Fitting a helical minibinder to a phage AlpA regulator

Leucines and valines can give a binder a hydrophobic foothold, but on this site they lay among arginines, glutamines and exposed backbone. The chemical problem was to cover the greasy parts without leaving the polar groups short of partners. The target was AlpA, a phage transcriptional regulator from Burkholderiaceae, and the binder was a helical protein of 82 residues.

Target sequence: MLCSIVLTLWLCSQEATEANEGKVAMKICLSLKEVAQALSLSQSTVQQLVREKRFPEPRLLSGRRVGWLTHEVQNWANARPVAKLLPPENSSTKKR

Starting binder: SMEEMLDVIDDALREGPEGPYELLVNLWVRERRYRDEPREAEAYRQMIRLIEENIDDFKSEEKRRKRYGELRRIVREYLANQ

In silico complex, binder last:
């Protein structure tokens, strides 16, 4: 009954993961560090996206803290194009 | 308000070398939020330029402390001239 044991462990792992995701998902606002972590990007990359106006506008949450609503970050991520992992093209089309 | 910026700068210093990125986002938000207050907005722009022009100095603990001292000076000068 190895499949039953694996399924049980998998379900327990799912329950713990859901509880942790629930608390993270219940977080209304994300800091820059939290956004970078959630997107698997560096803080400098996210800051640069903000500066280039290619990221949701951050909010002033209080006099000391800025951040984003969690759904704003999710919507931005959902709008990213799906990567088509094609072989690299030859550079013959890029002459300048 | 600008008084809160001293605490924001201290928080950024405690974050170590990653602190300037959060501070830049904070400053950028404040510059946009308080754009109708020319003195305050210009102080934020001055701080943004200082960080961006010297971003590599924030990698070194000694140089980072010097740059944060300069940022605090900008804030204190703003507050002194209210």

All structures and outcomes here were computed rather than measured, with each change judged by how a structure prediction model rated the interface.

The binder's second helix ran across the site, while its first lay beside the target's G63–R64 loop. Each variant was compared with the parent sequence, the best design up to that point.

The first variant, L24Y/R32K in the second helix, underperformed in silico. Binder L24 had rested against target Q47, and binder R32 had formed a salt bridge with target E57. The model could not place the variant reliably, so neither the bulkier ring nor the shorter cation could be singled out.

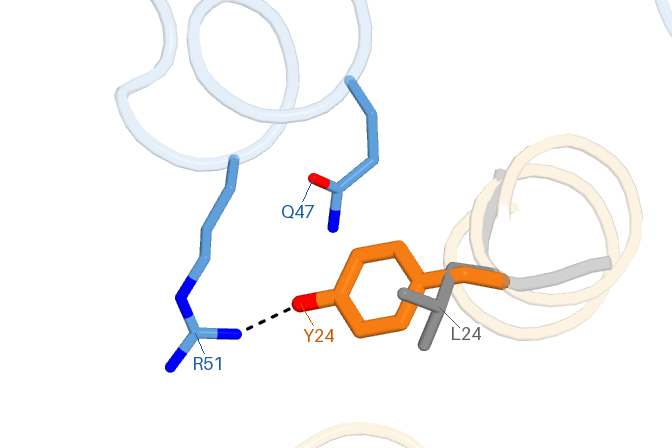
L24Y near target Q47 and R51, with the old side chain gray, the new one orange and target residues blue. The close-ups each come from a single predicted structure, whose polar contacts are dashed; the description keeps to bonds found in a majority of the models.

E4Q/D11A, in the first helix, left predicted affinity about level. Glutamine touched target G63 as glutamate had. Alanine gave up D11's salt bridges to target R64 and R65, but binder D7 now paired with R64, perhaps compensating.

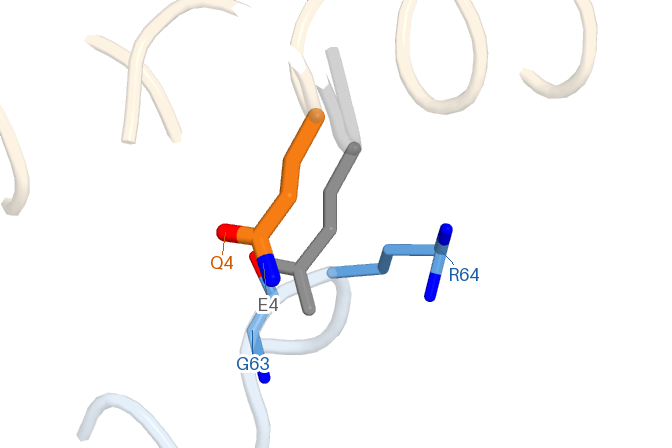
E4Q beside target G63 and R64.

With E22L/R33L in the second helix, the ranking hardly moved. The new leucine at 22 only grazed target L32, where glutamate had packed, while the one at 33 took over arginine's contact with target L60. Offering leucine to leucine brought no evident reward.

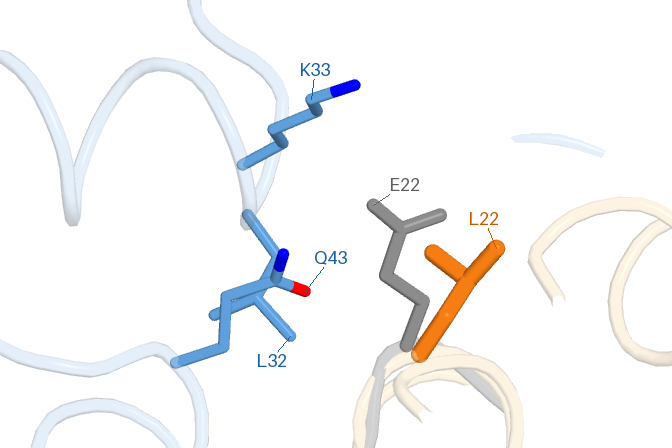
E22L with target L32, K33 and Q43.

E4W/E22W also ranked alongside the parent sequence. Binder W4 reached target R64 as well as G63, and W22 kept the contact with target L32. Binder V25 lost touch with target V66, however, which may have offset the added surface.

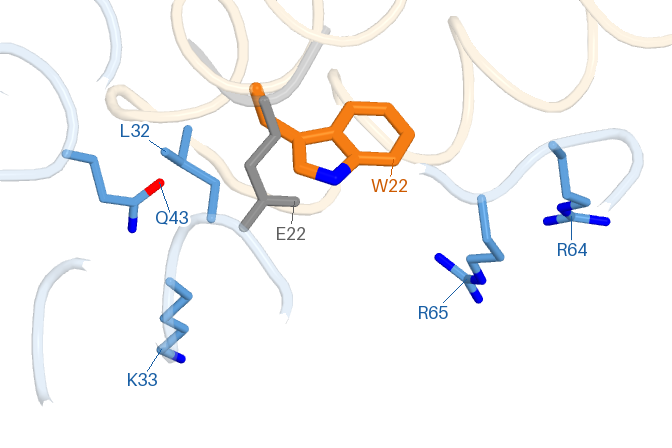
E22W among target L32, K33, Q43, R64 and R65.

Y21L/N26E, both in the second helix, was far less likely to bind, by the model. Binder Y21 had covered target Q43, S44 and Q47, and N26 had touched V66 and hydrogen-bonded to the backbone of R64. No dependable pose emerged. Leucine lacks tyrosine's broad face and hydroxyl, and glutamate lacks asparagine's hydrogen-bond donor, so either could have mattered.

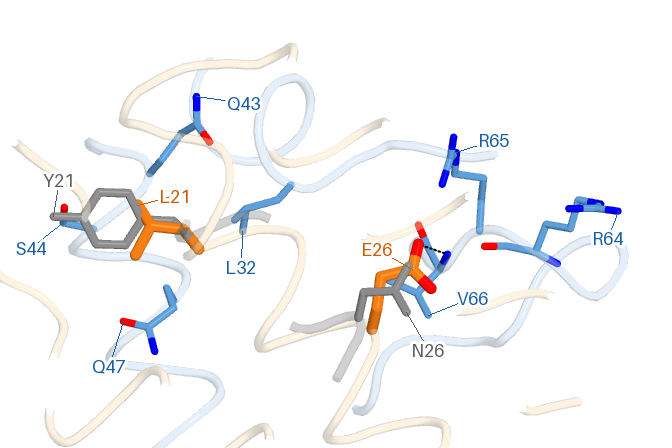
Y21L/N26E with target Q43, S44, Q47 and R64–V66.

Predicted affinity increased with D7L/N26M. Leucine lay against target R64, as aspartate had. Methionine traded the backbone hydrogen bond for broader packing across target L60, R64, R65 and V66, and binder E22 gained a salt bridge to R65. A long, flexible chain plausibly suited this mix of hydrophobic residues and arginine stems, though the swaps were not tested separately. Both were carried forward.

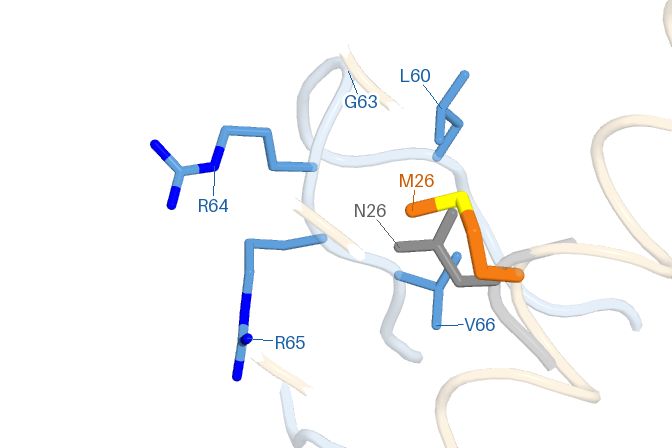
N26M with target L60 and G63–V66.

L7A/E18D ranked worse. Alanine still touched target R64, but had less surface to offer. Aspartate, early in the second helix, met target Q43 more fully than glutamate had, while binder V29 lost contact with target V66. Thinner packing was a possible cause.

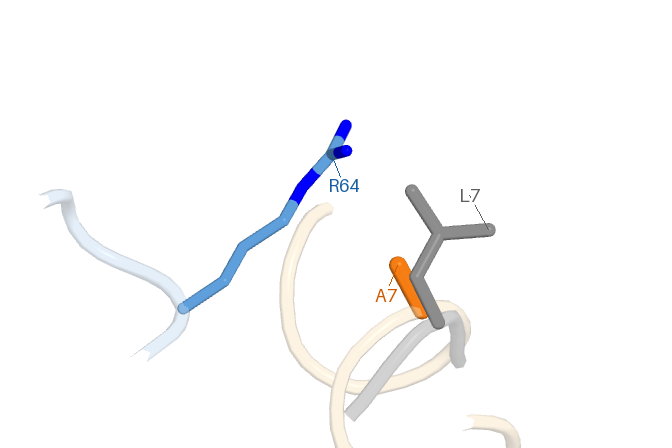
L7A beside target R64.

V29A/R30K, in the second helix, outperformed the parent sequence in silico. Valine had touched target P58, L60 and V66, whereas alanine reached only L60. Lysine kept arginine's hydrogen bond to the backbone of target G63 and added packing on L60, while binder E22's salt bridge disappeared. Smaller side chains may have let the helix settle more comfortably, though the contacts did not establish this. The pair joined the parent sequence.

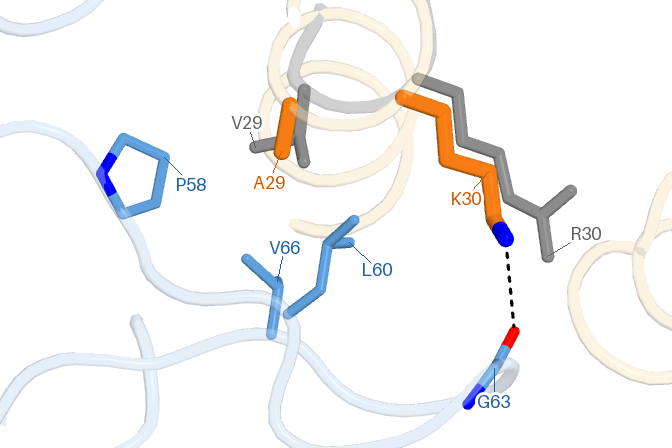
V29A/R30K with target P58, L60, G63 and V66.

Under L24F/E52L, predicted affinity fell sharply. Binder L24 had packed against target Q47, and E52, in the third helix, had paired with target R51. The variant's placement was uncertain. Leucine could not supply that salt bridge, and a ring at 24 had now featured in two setbacks, though never alone.

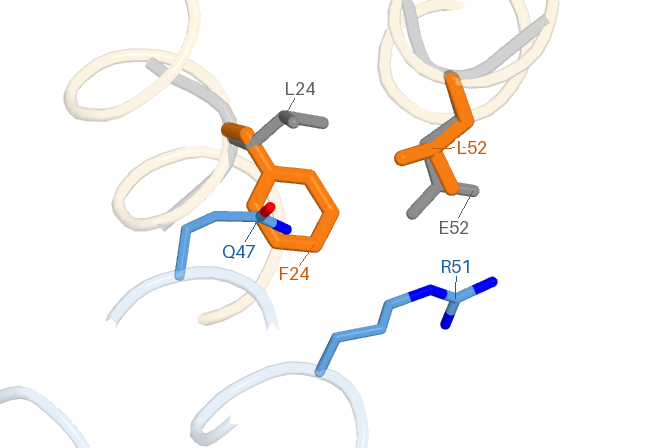
L24F/E52L laid onto the earlier design's pose, near target Q47 and R51.

E22W/W28Y ranked better and became the parent sequence. Binder W28 had by then been leaning on target R51. Tyrosine kept that contact, packed on V50 and hydrogen-bonded to Q47, matching a partly polar patch with a partly polar ring. W22 met target L32 as glutamate had, and binder E18 packed on target Q43, although binder R14 came near the like-charged R64. Since E22W had appeared in a neutral variant, tyrosine seemed the likelier contributor, but the backgrounds differed.

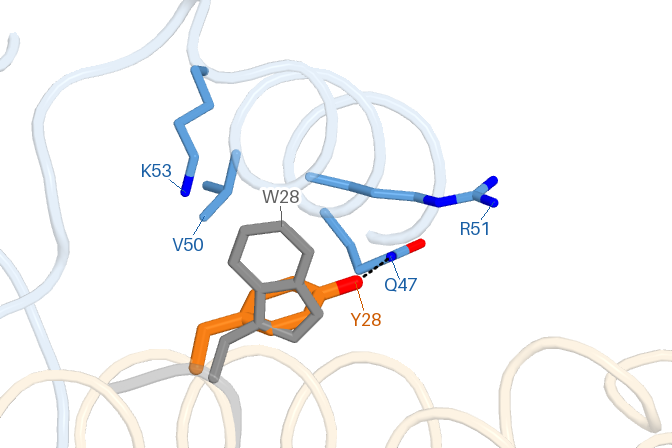
W28Y with target Q47, V50, R51 and K53.

By the model, V25I/R33I was much less likely to bind. Binder V25 had nestled among target L32, Q47, P58, V66 and W68 at the heart of the site, and R33 had touched L60. The model found no convincing pose. Position 33 had earlier accepted leucine, so crowding at 25 was a reasonable but unproven suspect.

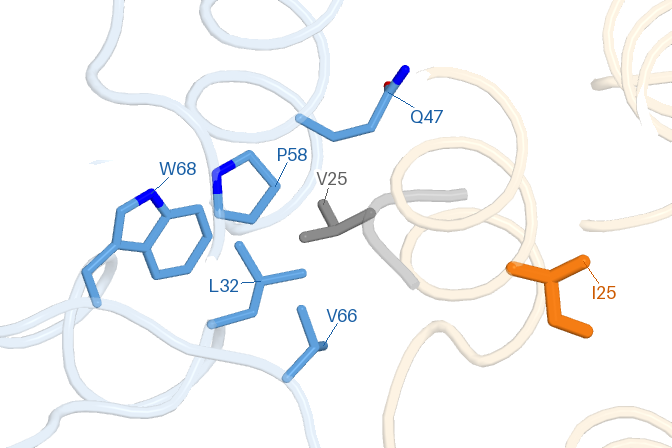
V25I laid onto the earlier design's pose, among target L32, Q47, P58, V66 and W68.

M26N/K30F underperformed by a wide margin in silico. Asparagine touched target V66 and hydrogen-bonded to its backbone, but lacked methionine's contacts with R64 and R65. Phenylalanine packed on target L60 and R64, yet could not replace lysine's hydrogen bond to G63. Binder V25 and A29 also lost contact with V66 and L60 respectively, suggesting a disturbed fit.

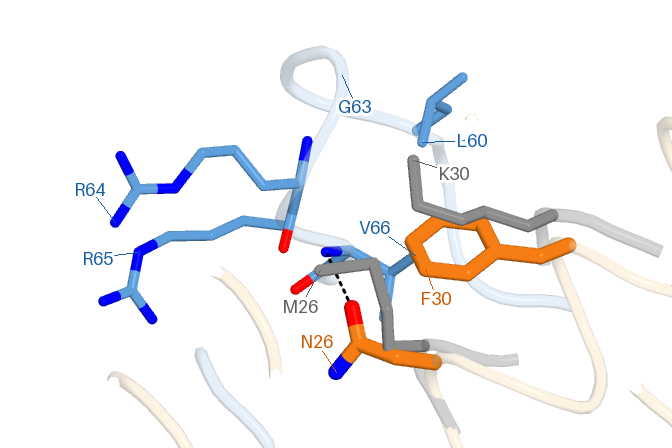
M26N/K30F with target L60 and G63–V66.

M26V/Y28F ranked far worse as well. Of methionine's partners, the short, branched valine reached only target V66. Phenylalanine still packed on target Q47, V50 and R51 but had no hydroxyl to bond with Q47, and binder K30 came away from target L60. Lost reach and lost hydrogen bonding could both have contributed.

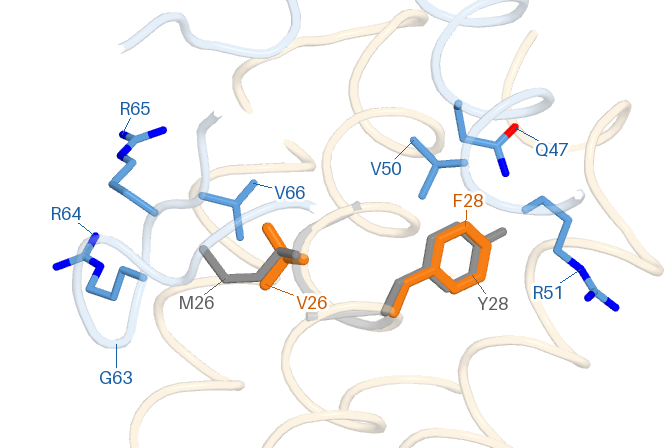
M26V/Y28F with target Q47, V50, R51 and G63–V66.

A large decrease in predicted affinity followed L7I/R32F. Isoleucine stayed against target R64, like leucine, and binder R14 moved away from that arginine. Phenylalanine merely brushed target E57, where binder R32 had both packed and paired charges. The missing salt bridge was the most obvious explanation.

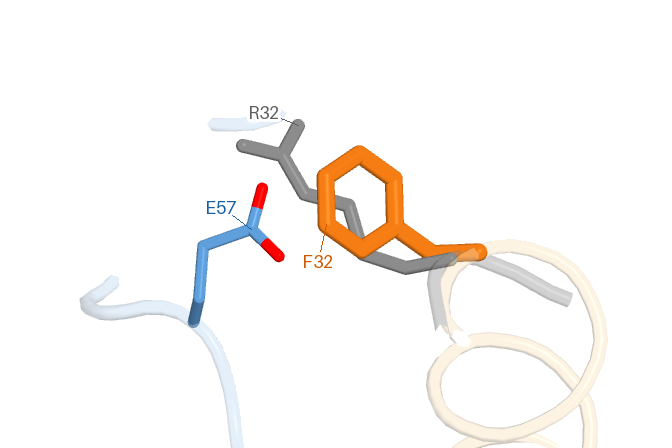
R32F beside target E57.

Y21H/M26V fell well below the parent sequence in silico. Histidine kept target S44 and Q47, even hydrogen-bonding to the latter, but lost tyrosine's contact with Q43. Valine again missed target R64 and R65. Binder V25 lost target V66, and binder R35 approached the like-charged target K53. Both variants carrying M26V had thus covered less of the target and fared poorly.

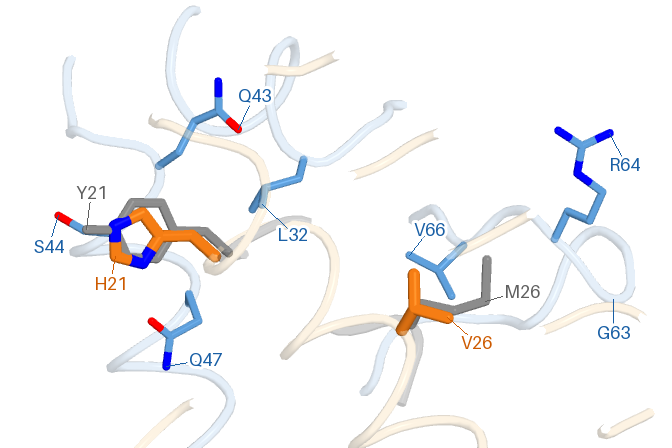
Y21H/M26V with target Q43, S44, Q47, R64 and V66.

E18H/R32L was far less likely to bind, according to the model. Binder E18 had touched target Q43 and binder R32 had paired with target E57, but the variant had no trustworthy pose to compare. Every replacement of that arginine had now accompanied a decline, always with a second swap present.

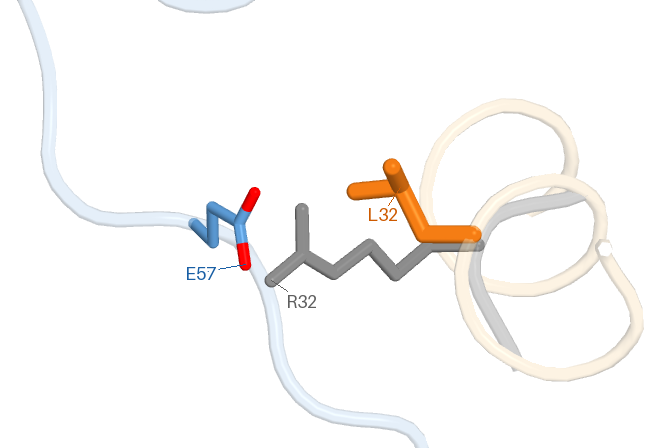
Binder R32L laid onto the earlier design's pose, beside target E57.

L7E/E18D made no clear difference to predicted affinity. Glutamate kept leucine's packing on target R64 and added a salt bridge, while aspartate preserved the contact with target Q43. This hinted that alanine had been the liability in L7A/E18D, and that position 7 did not have to be hydrophobic.

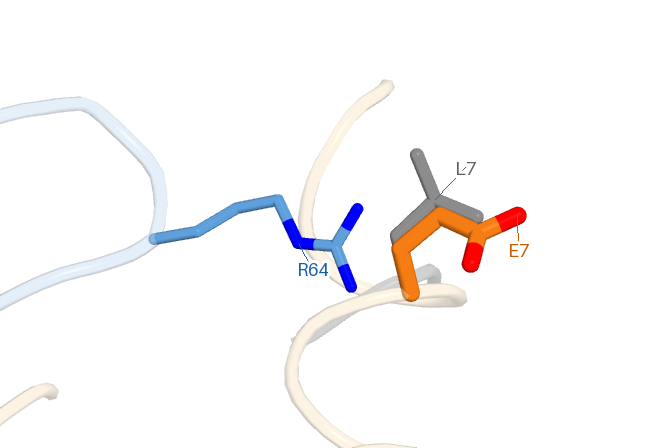
L7E beside target R64.

The best design overall carried D7L/E22W/N26M/W28Y/V29A/R30K. It ranked far better than the start, and its interface was predicted with confidence.

Final binder: SMEEMLLVIDDALREGPEGPYWLLVMLYAKERRYRDEPREAEAYRQMIRLIEENIDDFKSEEKRRKRYGELRRIVREYLANQ

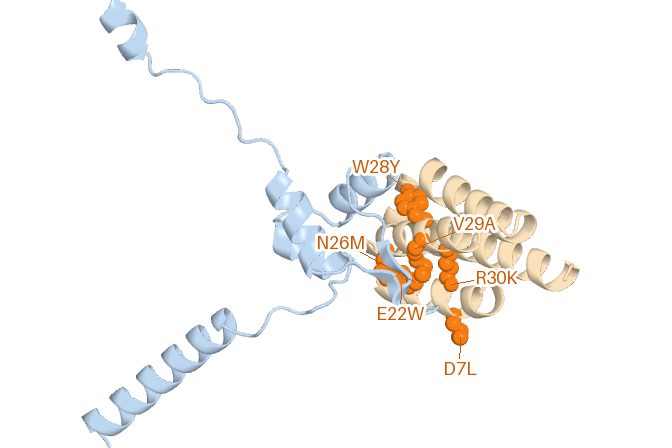
The final complex, with the target pale blue, the binder pale orange and side chains that differ from the start as orange spheres.

Because swaps came in pairs, the preferences at single positions remained inferences. The predictions favored an interface carried by the binder's second helix, with a compact valine at 25 in the hydrophobic center and a long, flexible methionine at 26 across target R64–V66. Tyrosines suited the polar patches, with Y21 over target Q43, S44 and Q47, and Y28 bonding to Q47. A small residue at 29 worked together with lysine at 30, which hydrogen-bonded to the target's G63 backbone. At the edges, the favored designs kept binder R32 opposite target E57 and binder E52 opposite target R51.

Binder positions 4, 11 and 22 looked more forgiving, and 7 accepted leucine or glutamate. The predictions argued against rings at 24 or 30, extra bulk at 25, shorter side chains at 21 or 26, removing the hydroxyl at 28, and trading the charges at 32 or 52 for hydrophobic groups.